A helical phenylalanine, surrounded by other aromatic side chains, marks the binding site on a YhcG N-terminal domain-containing protein from Bacteroidota. The binder is a nanobody whose CDR1 and CDR3 converge on this ring. All structures and binding outcomes described here are computational predictions, and none comes from an assay.

Target sequence: MEINNQNLFNKVIELLVKARQKVSQTINNTMATAYFEIGKMIVEEEQQGKERAEYGKQILNELSEKLVSEFGKGFSKRNLEQMRQFYLTYSIAQTVSAQLSKGQKLSDEFKNIHIF

Starting nanobody: EVQLVESGGGVVQPGGSLRLSCAASGFTSGINIIYWYRQAAGIERELIASINFRGTKNYVDSVKGRFTISRDNSENTMYLQMNSLRAEDTGLYYCARLGFQFGFGDDLPITPRLYWGQGTLVTVSS

Co-folded model of the target and the binder:
Amino acid sequence: MEINNQNLFNKVIELLVKARQKVSQTINNTMATAYFEIGKMIVEEEQQGKERAEYGKQILNELSEKLVSEFGKGFSKRNLEQMRQFYLTYSIAQTVSAQLSKGQKLSDEFKNIHIF
Amino acid sequence: EVQLVESGGGVVQPGGSLRLSCAASGFTSGINIIYWYRQAAGIERELIASINFRGTKNYVDSVKGRFTISRDNSENTMYLQMNSLRAEDTGLYYCARLGFQFGFGDDLPITPRLYWGQGTLVTVSS
Repeated sequence: MEINNQNLFNKVIELLVKARQKVSQTINNTMATAYFEIGKMIVEEEQQGKERAEYGKQILNELSEKLVSEFGKGFSKRNLEQMRQFYLTYSIAQTVSAQLSKGQKLSDEFKNIHIF
Repeated sequence: EVQLVESGGGVVQPGGSLRLSCAASGFTSGINIIYWYRQAAGIERELIASINFRGTKNYVDSVKGRFTISRDNSENTMYLQMNSLRAEDTGLYYCARLGFQFGFGDDLPITPRLYWGQGTLVTVSS
């Protein structure tokens, strides 16, 4: 194998590794966005049924059943709860940012947020 | 491995400008909020600007109109353009990032993490 052939193979391998990494990053970012939006939809639906404590549980059970049937185990009730918490944690952090930028003191409900 | 590296600090006269950079590596998700904090001697670190993944920006009143936060989509880098600098802007400037780590397997643990850079010093000589 000539030195030029080894250099070509290494360059092609490096290009393919970088291309595959880019595809993986794009897929991961797209799925993270989907999970975030699902969490948002769950929270918004729960707020609409706020008067009934059982409504939130019922939504997650029904949604999970339908989504597991269509897409598999990745949409278990536990995973939907993780998506909901993903949105809520982000929303709290965004609210804190907005309060501080307006010169407002943190409300008592946000003073104990330790975002590490 | 996750890293945030600030650069662009230095010494500048009042009325001058500096552009700070925050380069991020090792992150797996684009859902984030990125912050600039500053810390003057003897004072607690203060939030001065933020930008979220949708492009929403926030500034404290003391920098509004003078500082602009932005990001470069292609280089995973965030910037703070600082204009009309004053002596009171002197301090150590940190970038910080609220990110989320995703677990593996059938579980989907999503763990919030706040990452900090080491800081870059800005001195506005009076």

Residues are numbered sequentially along each chain, without an antibody numbering scheme. Each variant carries replacements in the nanobody and is compared with its parent, the best design up to that point.

## Position 33

I33→T alters a CDR1 residue that rests against target Y90, A93 and Q94. The calculation strongly disfavors this variant and finds no reliable bound structure. Threonine keeps the branching of isoleucine but is smaller and more polar, so it probably covers this surface less well.

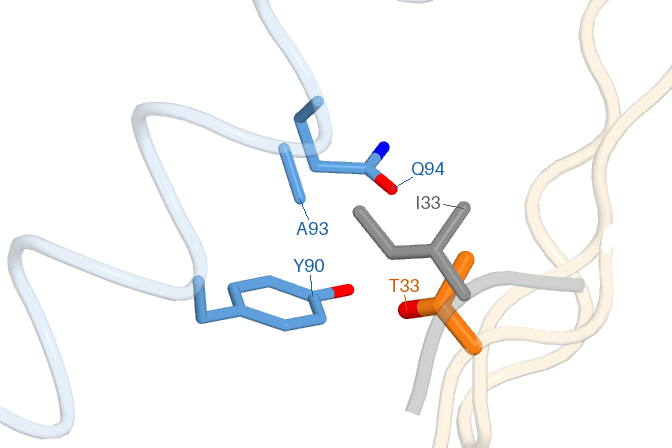
I33→T beside target Y90, A93 and Q94, with the old side chain gray, the new one orange and target residues blue. These views use one predicted model apiece and draw its polar contacts as dashes; the text counts only contacts that most of the models share.

## Positions 31 and 100

In I31→Y/F100→N, the original isoleucine contacts target A32, F36 and the central phenylalanine, F86, while nanobody F100 meets target F86, T89 and Y90. The predicted loss is large, and the binding geometry becomes uncertain. Tyrosine may crowd the patch, or asparagine may leave its rings uncovered, but the effects cannot be separated.

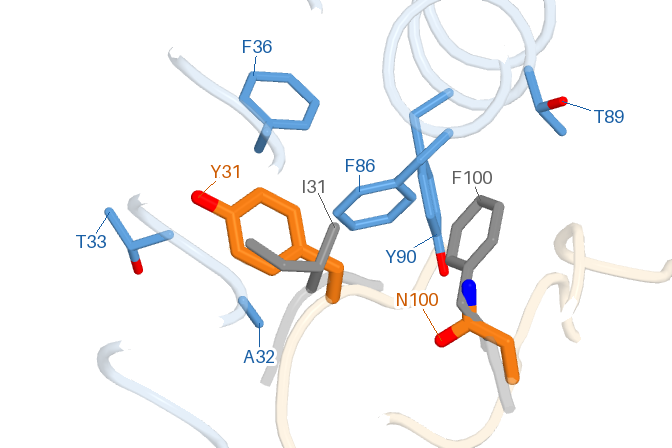
I31→Y/F100→N among target A32, F36, F86, T89 and Y90.

## Positions 54 and 108

R54→H/L108→F replaces an arginine salt-bridged to target E37 and a leucine lying against target Y35 and N79. Predicted binding is essentially unchanged, and the parent is retained. Nanobody H54 only grazes target Y90, whereas F108 keeps the leucine's contacts, including a backbone hydrogen bond to N79, and also reaches target G74 and M83. Either both changes matter little or they offset each other.

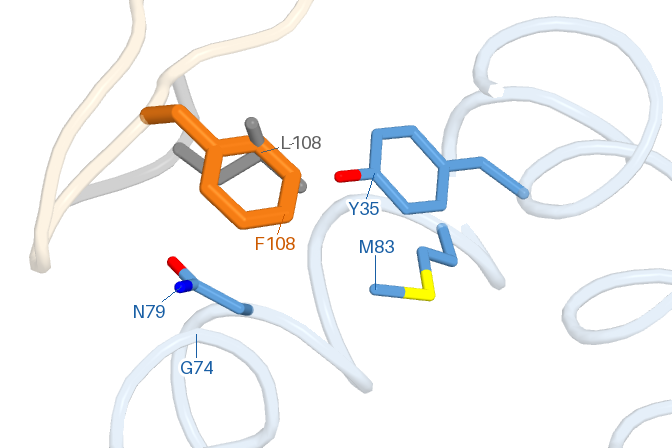
L108→F with target Y35, G74, N79 and M83.

## Positions 100 and 112

F100→H/P112→D changes the CDR3 ring that covers target F86, T89 and Y90, along with a proline touching target T89 and F116. This variant is expected to be a much weaker binder. It cannot be placed reliably, perhaps because polar groups suit the aromatic surface poorly or because the loop loses the proline's rigidity.

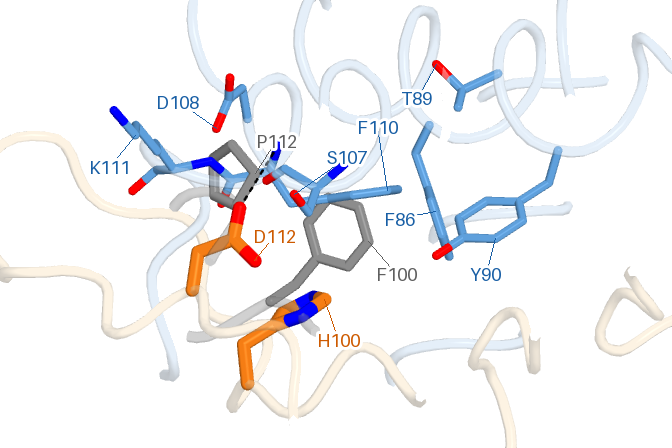
F100→H/P112→D with target residues including F86, T89 and Y90.

## Positions 29 and 114

S29→F/L114→D replaces a serine at the fringe of target N29 and A32 and a leucine resting on target F116. The pair is predicted to destabilize the complex severely. No dependable structure shows whether the added bulk, the new charge or both are responsible.

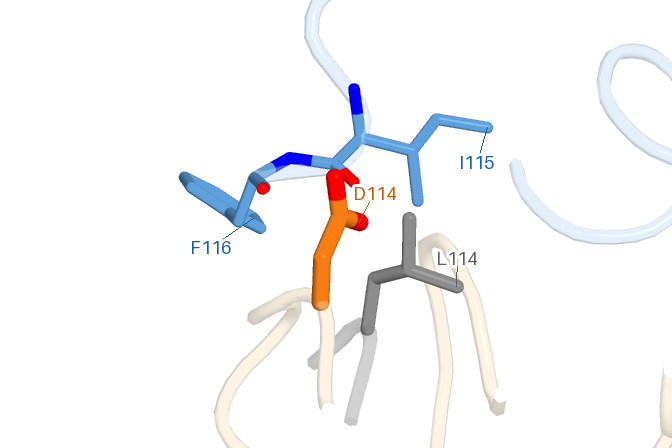
L114→D, overlaid on the parent's pose, near target I115 and F116.

## Tryptophan at position 110

I110→W enlarges a CDR3 residue that sits against target Q82 and F86 and hydrogen-bonds to Q82 through its backbone. The result is a predicted loss, with no well-defined binding mode. The indole may be too large for a space that accommodates isoleucine.

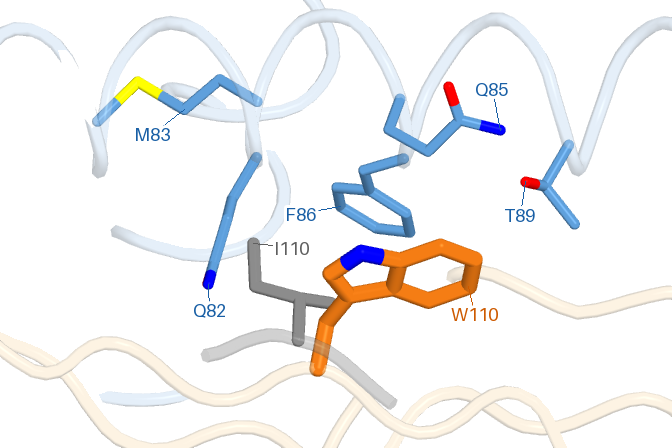
I110→W beside target Q82, M83, Q85, F86 and T89.

## Arginine at position 50

S50→R lengthens a CDR2 side chain that only just reaches target S97. The calculation disfavors it by a wide margin, leaving its contacts unresolved. A plausible cause is the cost of confining a positive charge against an uncharged stretch of helix.

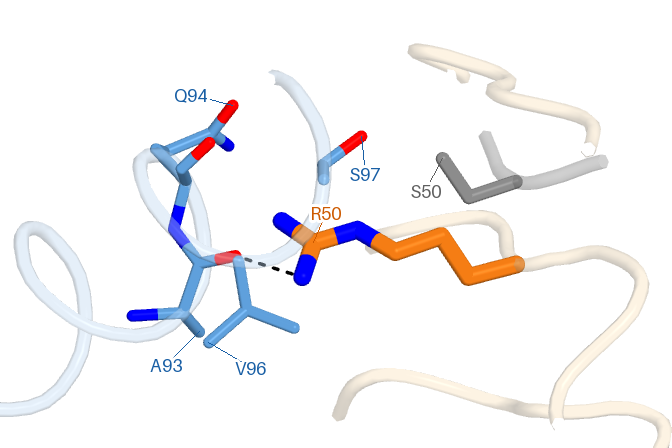
S50→R facing target A93, Q94, V96 and S97.

## Aspartate at position 35

Y35→D replaces the nanobody's own Y35, in CDR1, which lightly brushes target A93 and S97. A weaker binder is expected. The aspartate makes no lasting contact, although nanobody S50 gains a hydrogen bond to target S97. Even a loosely engaged ring may fill this space better than a short carboxylate with no partner.

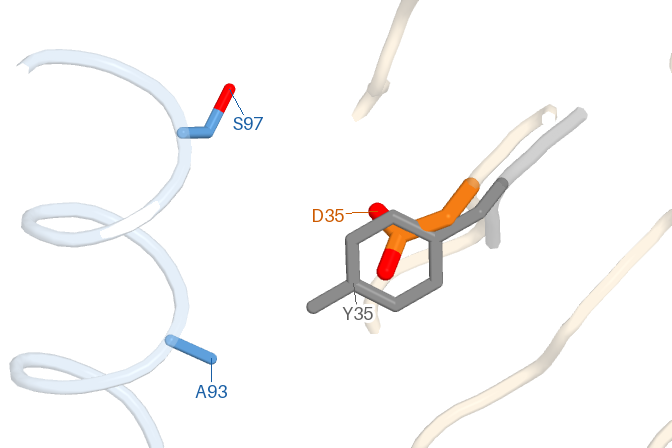
Nanobody Y35→D near target A93 and S97.

## Positions 54 and 106

R54→E/D106→T reverses the charge paired with target E37 and replaces an aspartate that contacts target K73 and bonds through its backbone to N79. The calculation favors this variant, which becomes the parent. Nanobody E54 merely skims target Y90, and T106 keeps the backbone bond but leaves K73. Nanobody I31 also shifts from target A32 to Y90. These contacts do not readily explain the gain, and neither replacement can be credited alone.

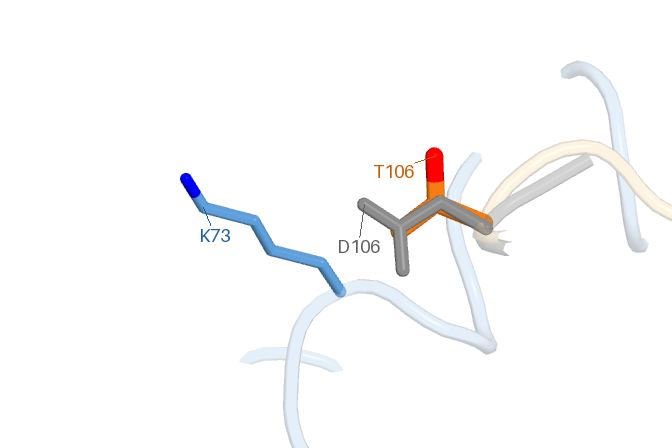
D106→T beside target K73.

## Position 114

L114→D now appears alone, in a parent whose leucine lies at the edge of target I113, H114 and I115. The calculation is indifferent to it, so the leucine stays. The aspartate and nanobody W116 both settle against target I115, and nanobody Y35 bonds to target S97. This tolerance suggests that S29→F contributed to the earlier paired loss, although the parent has since changed.

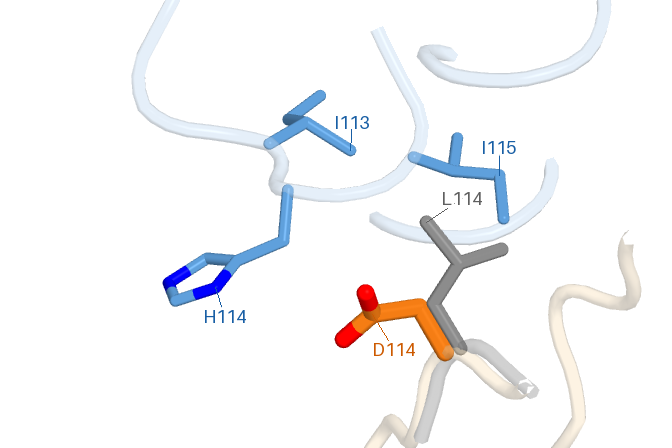
L114→D alongside target I113, H114 and I115.

## Tyrosine at position 50

S50→Y revisits the serine in marginal contact with target S97. The replacement is predicted to stabilize the complex and is carried forward. The tyrosine lies across target S97 and A98 and hydrogen-bonds to Q94. Nearby, nanobody Y35 bonds to target S97, and framework L47 and V60 meet target S101, which loses its bond to nanobody N58. A neutral ring with a hydroxyl apparently fills a gap that serine leaves open, without the charge that arginine brings.

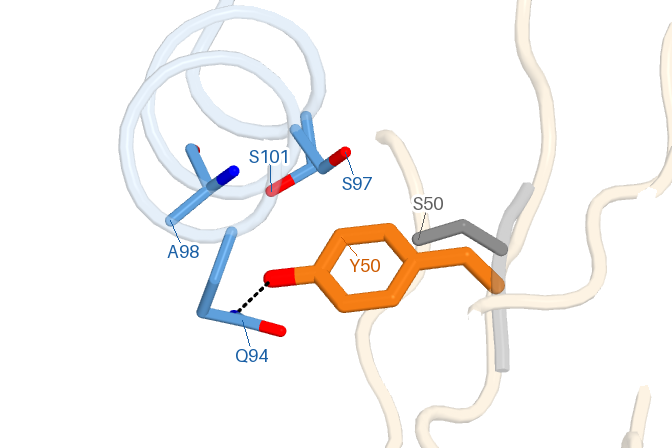
S50→Y with target Q94, S97, A98 and S101.

## Position 109

P109→H replaces a CDR3 proline that has no persistent contact with the target. It yields a predicted gain, and the variant becomes the parent. Both the histidine and the backbone of neighboring L108 now hydrogen-bond to target R78, while nanobody I110 gives up its packing against target Q82. The new bonds probably account for the gain, perhaps helped by a backbone freed from the proline ring.

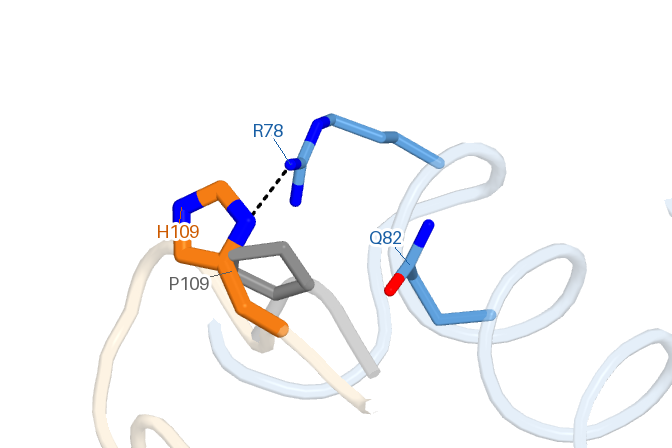
P109→H near target R78 and Q82.

## Arginine at position 110

I110→R introduces a charge where isoleucine now contacts target Y35 and F86, with its backbone still bonded to Q82. A large predicted loss follows, and no trustworthy complex emerges. These aromatic surroundings probably compensate poorly for stripping water from a long, charged side chain.

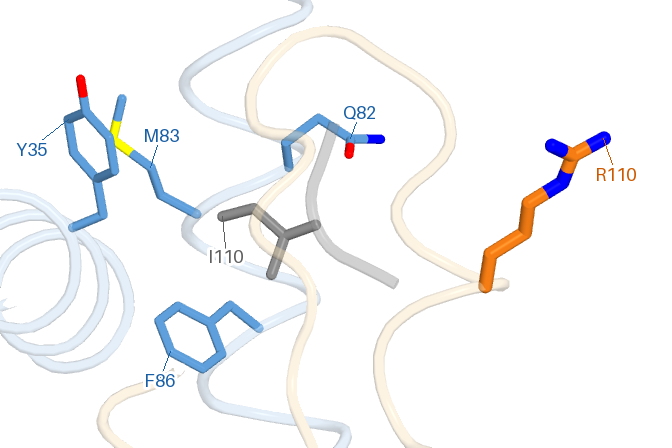
I110→R, overlaid on the parent's pose, among target Y35, Q82, M83 and F86.

## Histidine at position 35

Y35→H alters the nanobody tyrosine that now bonds to target S97 and leans on target F116. Predicted binding stays about level, and tyrosine is kept. Histidine preserves both interactions, while nanobody L98 gains contact with target A93 and F116. Set beside the aspartate result in an earlier parent, this suggests that a ring able to hydrogen-bond is sufficient here.

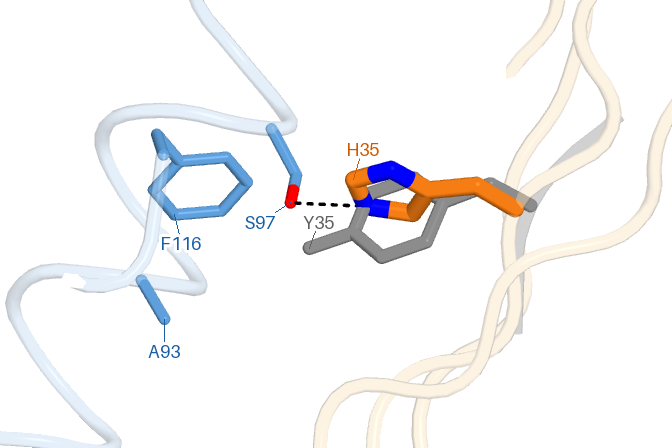
Nanobody Y35→H with target A93, S97 and F116.

## Leucine at position 110

I110→L moves the branch point of the side chain lying against target Y35 and F86. The variant is disfavored by the calculation. Leucine retains F86 and the backbone bond to target Q82, but trades target Y35 for Q85, while nanobody F102 picks up contact with that tyrosine. Since tryptophan and arginine also fare worse than isoleucine, the position seems to select for shape as well as hydrophobicity.

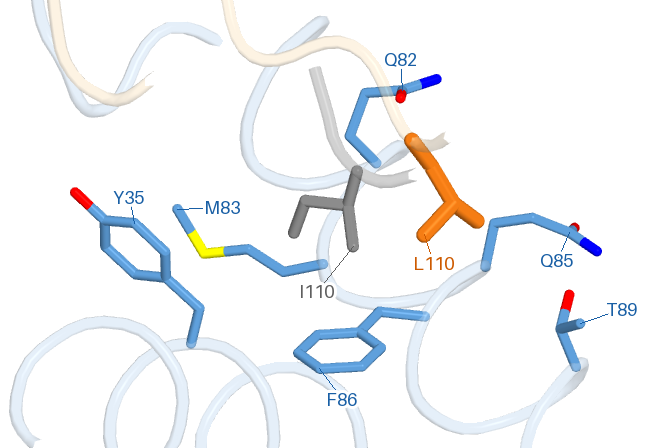
I110→L among target Y35, Q82, Q85 and F86.

## The resulting interface

The best design overall carries S50→Y/R54→E/D106→T/P109→H and is expected to be a much stronger binder than the starting nanobody.

Final nanobody: EVQLVESGGGVVQPGGSLRLSCAASGFTSGINIIYWYRQAAGIERELIAYINFEGTKNYVDSVKGRFTISRDNSENTMYLQMNSLRAEDTGLYYCARLGFQFGFGTDLHITPRLYWGQGTLVTVSS

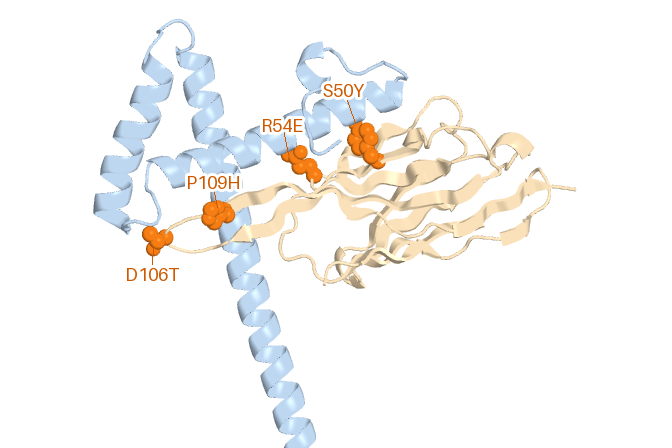
The final complex, with the target pale blue, the nanobody pale orange and the side chains that differ from the start as orange spheres.

Against this target, the predictions favor close hydrophobic coverage of F36, F86 and Y90, supplied by nanobody I31, I33, F53, F100, F102 and I110. Single replacements support isoleucine at positions 33 and 110. The evidence for I31, F100 and P112 comes only from paired changes, and that for F53 and F102 from contacts alone.

Around this core, the predictions favor rings that can hydrogen-bond: tyrosine at nanobody position 50 for target Q94, histidine at 109 for target R78, and either ring at 35 for target S97. The CDR3 backbone adds bonds to target R78, N79 and Q82, whereas the salt bridge to target E37 appears dispensable. Charge is tolerated at the peripheral nanobody positions 54 and 114. The changes to avoid are arginine at 50 or 110, aspartate at 35, more polar side chains in the hydrophobic core, and a larger or differently branched residue at 110.